# Designing a minibinder against a Streptomonospora DUF4352 protein

The target is a DUF4352 domain-containing protein from Streptomonospora. The binding site is broad, combining a face of β-strands with long loops rich in aromatic residues.

Target sequence: MEKKRYLVHCLTWTVAATSLLVVPFSSASAAATSPSPSPGSESTPGTSASPALGSTESSGELENVSDAMAEVLDLKHSTSSGLTVLTVRITNTGTENIHANNFANPIYDYRHTHLSGVTLLDESSQIRHHPLIDAETNCLCSGYVSLSPYDPLIEPNQSVDYWTTYRTPSDTASFTVEIPGFDPIENVPVG

Starting binder: MKKYKEEPPKYISDDDDGEIISIFKALQASLEPDEDEESEEKFTEEFEEKNAEFRKKLLEYIDSA

Here is the predicted structure of the unmutated complex.
């Protein structure tokens, strides 16, 4: 009977708050045992204004990705399947469109190249993991567009969420996330 | 200056990943460009919608596995 009519757009404030939920994350507050949680205002688990697991800005090394921000929204691993799924949000803070093919893999040829350059670095083993690939060399990631004359784009002030999959060891607790055109996002925990 | 070892991309296989392969193939088919596609903006909107739908299915698969 939760009438969240207010989430007009974002659903971003669904949780604001407090002692409720859906969702019901709220009920959890009963963990009263915890230390003082200063969080309150920003740390909502979920999707909308949830705090990112890490963030960075464009490095300026790619001319067409000069004013952008990237946030890791989620990094999950399944021990039974060995799959790891990364979700990033890219926000265009500039005035020109950003095309997703800027994030193509510079080393391996994926048939559908968009976002195929988003990699996970294991600092402890010094191994860089690249997105999963299928038998037709398609990237298992956002960016399937090989037959289209168009490239997905991020308009000024727009944010887009992208996902990428990997096969990674189950004992790696964190990764550095690297996206072409951005500074590395270090110490992203696997959840 | 660190030198990372580039691990070659790992293949998904029907033996291990049949359901996710099927979901991904369905996404790929739904994104086949229409000859009448008129603009990058319109294509981008469809692309983002379909990818969000697939991401949801992918995460549900991960949680159930």
């Amino acid at each position: 009977m939760e009438k969240k009519r207010y989430l007009v757009h974002c659903l971003t404030w669904t949780v604001a708050a407090t002692s409720l939920l859906v969702v019901p994350f709220s009920s959890a507050s009963a963990a009263a045992t915890s230390p003082s949680p200063s969080p309150g205002s920003e740390s909502t688990p979920g999707t909308s204004a949830s705090p990112a697991l890490g963030s960075t800005e464009s490095s300026g090394e790619l001319e067409n990705v000069s004013d952008a921000m990237a946030e890791v929204l989620d990094l999950k691993h399944s021990t039974s399947s060995g799959l790891t799924v990364l979700t990033v949000r890219i926000t265009n803070t500039g005035t020109e469109n950003i095309h997703a093919n800027n994030f193509a893999n510079p080393i391996y040829d994926y048939r559908h190249t968009h976002l195929s350059g988003v990699t996970l670095l294991d600092e402890s083993s010094q191994i860089r993991h690249h997105p999963l690939i299928d038998a037709e060399t398609n990237c298992l990631c956002s960016g399937y567009v090989s037959l289209s004359p168009y490239d997905p784009l991020i308009e000024p002030n727009q944010s887009v969420d992208y996902w990428t999959t990997y096969r990674t060891p189950s004992d790696t607790a964190s990764f550095t996330v690297e996206i072409p055109g951005f500074d590395p996002i270090e110490n992203v925990p696997v959840g | 200056m660190k030198k990372y070892k580039e691990e070659p991309p790992k293949y998904i296989s029907d033996d291990d990943d049949g359901e996710i392969i099927s979901i991904f193939k369905a996404l790929q088919a739904s994104l086949e460009p229409d000859e009448d596609e008129e603009s990058e903006e319109k294509f981008t909107e469809e692309f983002e919608e379909k990818n969000a739908e697939f991401r949801k299915k992918l995460l549900e698969y991960i949680d159930s596995a």

The 65-residue binder has an extended N-terminal loop followed by two helices. Its loop runs along target Q126–A135, while the helices cover target N138–L153 and the strands around V85 and W163.

All structures and outcomes here come from computation, not experiment. Each candidate is made from, and compared with, the best design so far, called the incumbent. Mutations are always in the binder, and the target's residues are marked as such.

## 1. P8→A/Y11→E/L27→Y/F47→R

Here's what these mutations do: they raise predicted affinity greatly. In helix 1, Y27 keeps leucine's contact with target W163, reaches target S142 and Y144, and hydrogen-bonds to the target backbone at G143. In helix 2, R47 trades phenylalanine's packing for a hydrogen bond to the backbone of target Y144. This target loop may therefore suit long side chains with polar tips.

A8 rests more fully against target Y108, E11 keeps tyrosine's neighbours, and binder R55 gains a salt bridge to target D74. No mutation can take sole credit, and all four enter the new incumbent.

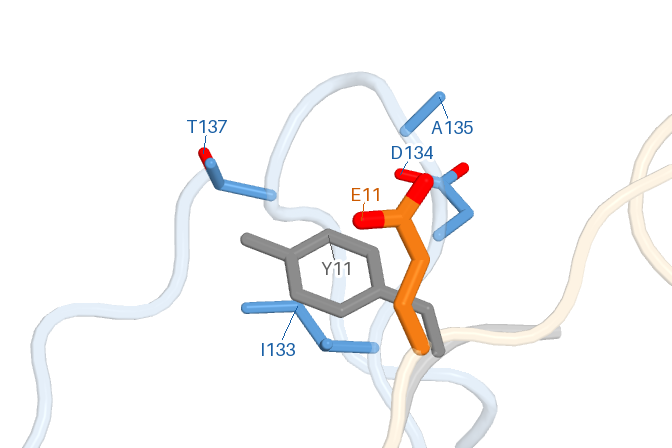
Y11→E beside target I133, D134 and A135, with the old side chain gray, the new one orange and the target blue. Each close-up shows one of several predicted models, with close polar atoms joined by dashes; some don't hold up in repeat predictions, and the text doesn't count them.

## 2. E6→L/T44→V/R47→T/R55→Y

The computed result is much weaker binding. L6 loses glutamate's bonds to target R128 and H130, and T47 is too short to hold the target backbone. Y55 still meets target T87 and W163 but has no charge to offer target D74. Position 44 remains peripheral. The binder shifts, losing backbone pairing with target R128, and the incumbent stays.

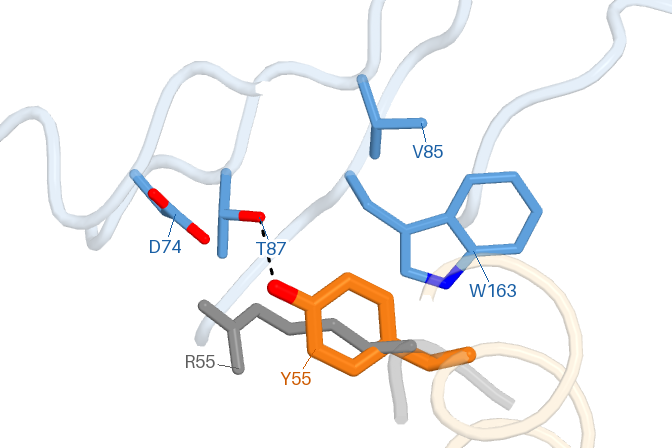
R55→Y with target D74, T87 and W163.

## 3. Y27→F/T44→K/L59→F/A65→S

Bearing these substitutions, the binder is predicted to bind far less strongly. Without the hydroxyl, F27 loses the bond to target G143, along with the contact with target Y144. The bulkier F59 reaches target D74, while binder R55 parts from target D74 and T87. These losses plausibly outweigh new bonds from K44 to target E155 and from S65 to target S78. Nothing carries forward.

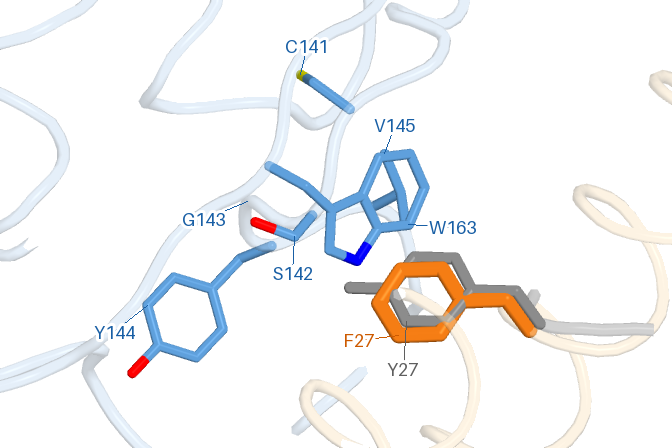
Y27→F with target S142, G143, Y144 and W163.

## 4. Y4→E/E6→F/K10→I/E48→L

Modelled binding holds about steady. F6 gives up the salt bridge to target R128, but E4 forms one instead, leaving tyrosine's contacts with target L121, E123 and Q126. Relocating the acid may compensate. I10 preserves the backbone bond to target I133, and L48 swaps a hydrogen bond to target Q158 for contact with target V160. The incumbent remains.

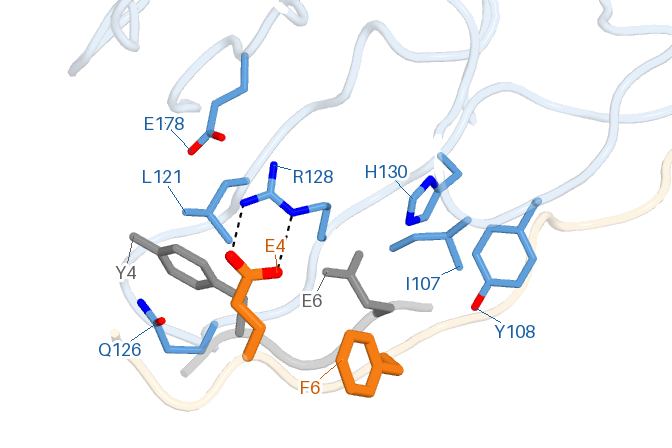
Y4→E/E6→F near target Y108, L121, Q126 and R128.

## 5. K5→T/F24→H/R55→L/L58→F

These mutations lower predicted affinity sharply. No reliable complex emerges, so only the old contacts can guide us. F24 lies against target N138, C139 and L140, where histidine would be more polar, and leucine cannot reproduce R55's polar bonds. K5 pairs with the target through its backbone, and L58 touches target W163. The cause is unresolved, and the candidate is dropped.

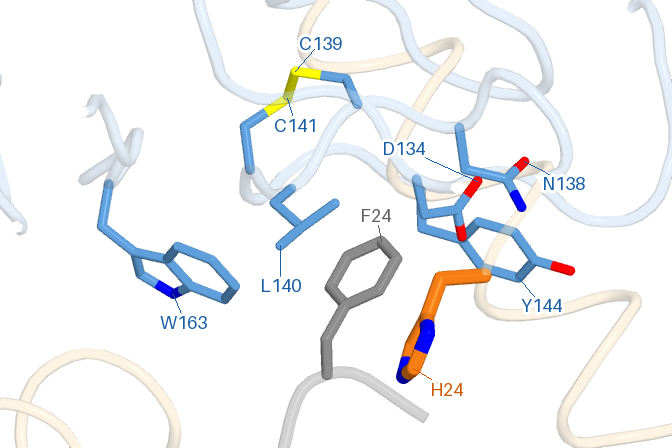
F24→H, laid onto the incumbent's pose, near target N138, C139 and L140.

## 6. E7→A/Q28→R/L31→Q/E32→S

Computed binding is essentially unaltered. A7 loses the hydrogen bond to target H129 but keeps its backbone bond to target R128, suggesting that the main chain matters more here. R28 adds a salt bridge to target D134, Q31 stays against target Y144, and S32 loses glutamate's bond to that tyrosine. Gains and losses may cancel, and the incumbent stands.

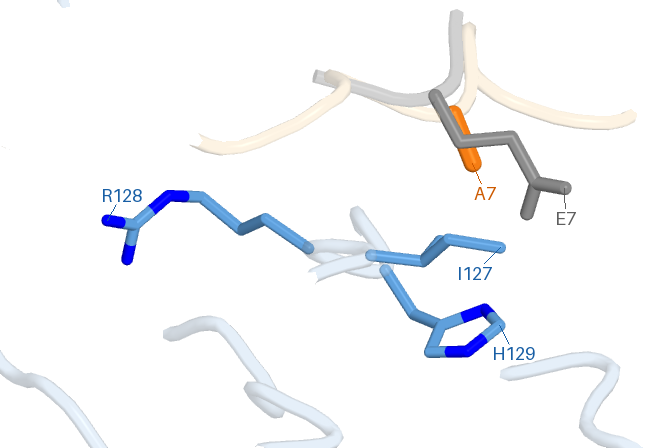
E7→A beside target I127, R128 and H129.

## 7. E11→D/E40→L/R47→T/R55→F

With these substitutions, the binder is expected to bind much less strongly. T47 again loses the target backbone, and F55 lies against target T87 and W163 without arginine's polar bonds. D11 no longer reaches target A135, L40 gains contact with target Y150, and the binder moves. As in candidate 2, both arginines go together, so their contributions cannot be separated. We keep the incumbent.

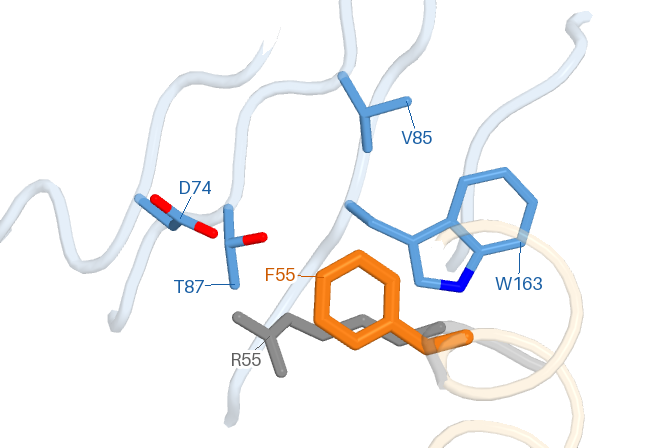
R55→F with target D74, T87 and W163.

## 8. A8→M/F54→L

Predicted binding deteriorates markedly. Local contacts explain little: M8 meets target Y108 as alanine does, and L54 loses only a marginal contact with target W163. Yet the binder repositions, breaking the links from its R47 to target Y144 and its R55 to target D74. The effect may be indirect, and neither mutation is kept.

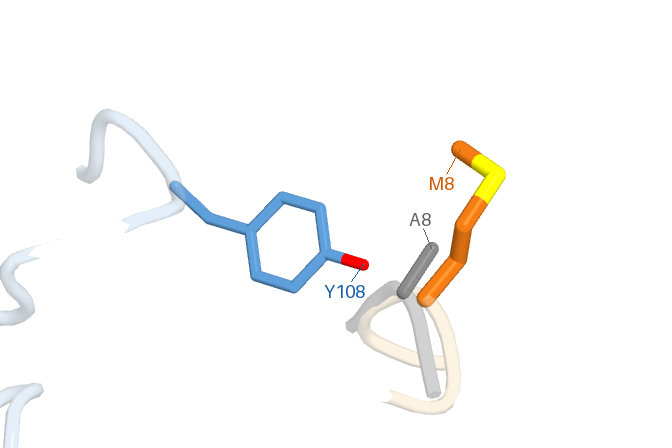
A8→M against target Y108.

## 9. K10→D/E32→D/N51→D/L59→E

Here the mutations cut predicted affinity steeply. D10 gains a salt bridge to target R167, but D32 loses the bond to target Y144, and D51 loses a backbone hydrogen bond to target W163. E59 abandons leucine's contacts with target K76 and V85 and brings negative charge near target D74. Binder R55 switches from target D74 to D161. Extra acid seems ill suited to these strands, and the incumbent stays.

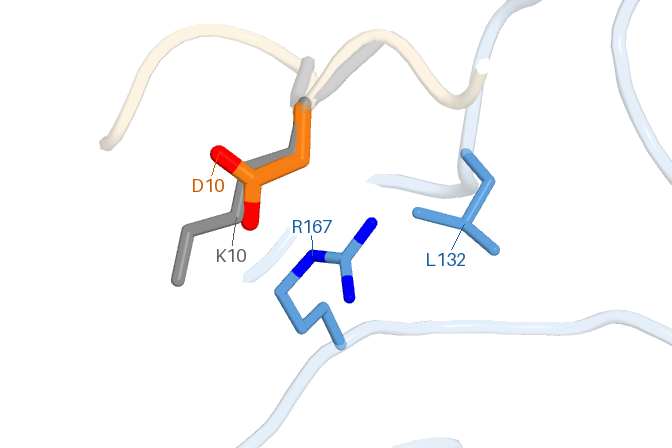
K10→D beside target L132 and R167.

## 10. K3→R/Y4→F/P9→K/I21→V

The calculation gives weaker binding. F4, lacking a hydroxyl, loses the bond to target E123 and moves against target R128. K9 keeps proline's contacts with target Y108, Y110 and I133 but is more flexible. Backbone pairing slips, with binder K5 releasing target R128 and binder E6 pairing with target Q126, which may explain the decline. R3 and V21 lose only faint contacts. The candidate is set aside.

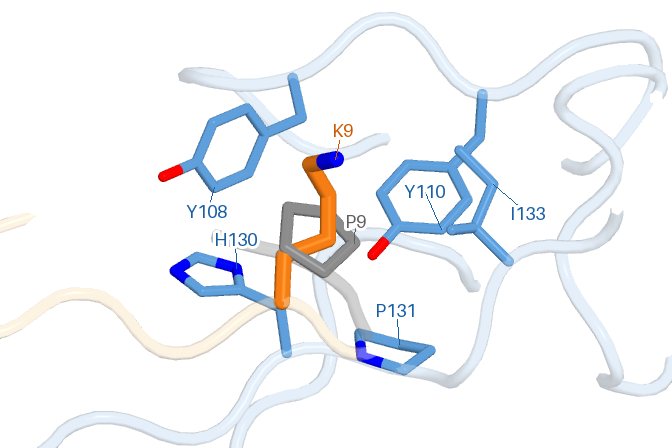
P9→K among target Y108, Y110 and I133.

## 11. K10→R/Y27→Q/F43→Y/L59→E

Carrying these mutations, the binder is predicted to bind far more weakly. The model cannot place it with confidence. Q27 removes the ring that sits against target Y144 and W163, and E59 again replaces the leucine next to target V85. Both look more disruptive than the conservative R10 and Y43, though that is an inference. The incumbent is unchanged.

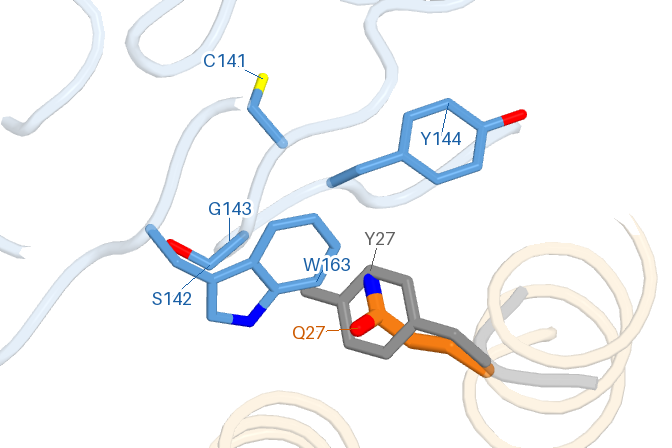
Y27→Q near target S142, G143, Y144 and W163.

## 12. L58→F/I62→A

Modelled binding declines. F58 extends beyond target W163 to V85 and T165, but A62 gives up isoleucine's contacts with target K76, L83 and V85, making a backbone bond to target S78 instead. The binder settles differently, and its R55 loses target D74. Added bulk at one position apparently cannot replace bulk removed a turn later. Neither mutation is retained.

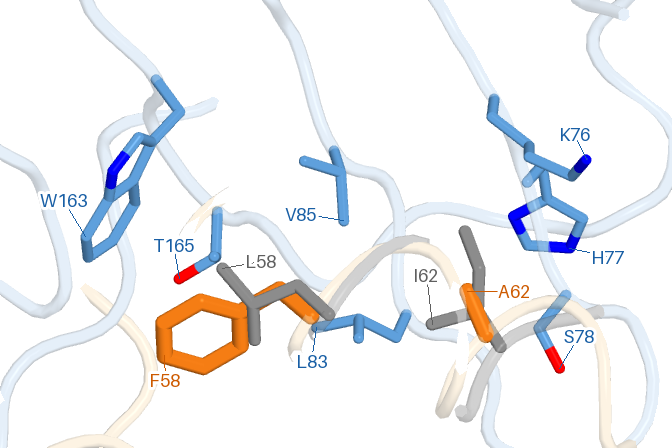
L58→F/I62→A over target K76, L83, V85 and W163.

## 13. T44→K/A65→S

This pair raises predicted affinity. Where threonine only grazes target Q158, the longer, positive K44 forms a salt bridge to target E155 and hydrogen-bonds to the backbone of target L153. S65 adds a hydrogen bond to target S78 while keeping the backbone bond to target S80.

Both mutations enter the new incumbent, their individual shares unknown. Both also appear in candidate 3, so its decline points to Y27→F, L59→F or their combination.

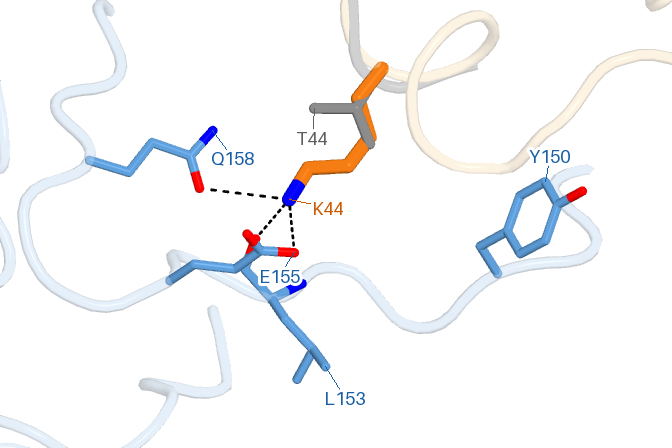
T44→K near target L153, E155 and Q158.

## 14. E11→K/I20→Q/E40→D/R47→K

The computed outcome is much weaker binding. K47 preserves the charge but loses the bond to the backbone of target Y144, suggesting that arginine's reach and hydrogen-bonding geometry matter. D40 lets go of target Y150, and K11 moves from target D134 and A135 to I133. Q20 gains bonds to target S81 and R167, but binder F24 leaves target N138 and C139. The incumbent holds.

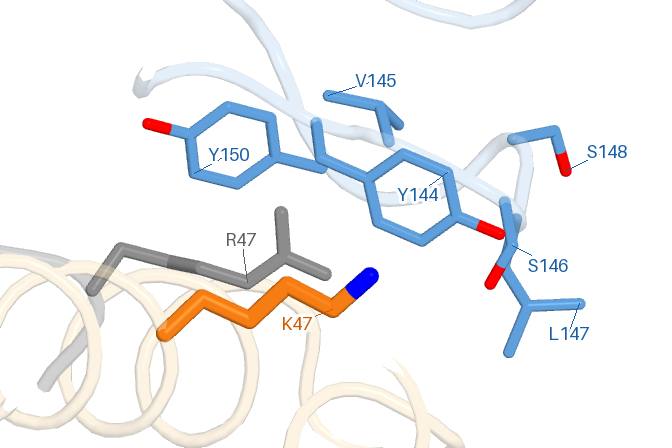
R47→K near target Y144, V145 and Y150.

## 15. E6→A/E45→L/L59→F/S65→A

With these changes, the binder is expected to bind less strongly. A6 loses the bonds to target R128 and H130, with no replacement acid at position 4. F59 exchanges contact with target K76 for D74, and A65 loses the bond to target S78. Position 45 stays off the interface. The lost polar bonds are a plausible cause, and the incumbent remains.

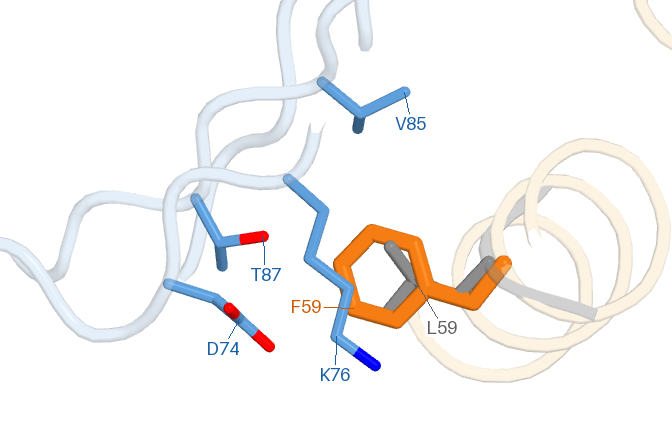
L59→F beside target D74, K76 and V85.

## What the target wants

The best design is candidate 13, carrying P8→A/Y11→E/L27→Y/T44→K/F47→R/A65→S, and it is predicted to bind far better than the starting binder.

Final binder: MKKYKEEAPKEISDDDDGEIISIFKAYQASLEPDEDEESEEKFKEEREEKNAEFRKKLLEYIDSS

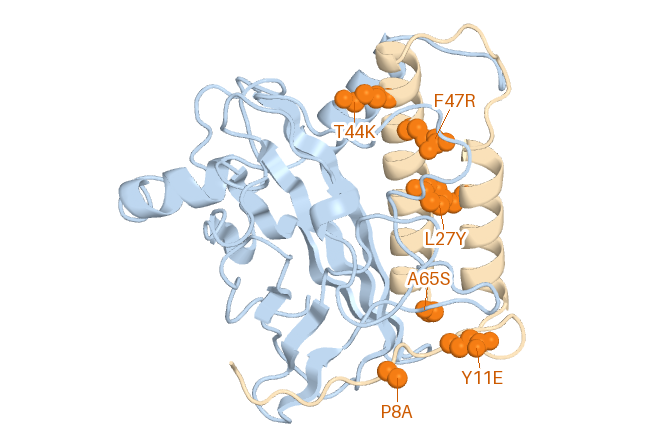
The final complex, with the target pale blue, the binder pale orange and side chains that differ from the start as orange spheres.

Because mutations come in groups, the preferences at single positions are inferences. In the binder's N-terminal loop, the predictions favor preserved backbone pairing with target Q126, R128 and I133, an acid within reach of target R128, and the compact A8 and P9 beside target Y108.

In the helices, they favor long side chains with polar tips: Y27 and R47 for the target backbone at G143 and Y144, K44 for target E155, and R55 for target D74 and T87. Hydrophobic residues supply the packing, with F24 against target L140 and L58, L59 and I62 across the strands bearing target V85 and W163. A small hydroxyl at binder position 65 suits target S78.

The predictions argue against replacing either R47 or R55, removing Y27's hydroxyl, putting an acid or phenylalanine at position 59, and shrinking I62. They also favor keeping the whole arrangement intact, since a new local contact often accompanies greater losses elsewhere.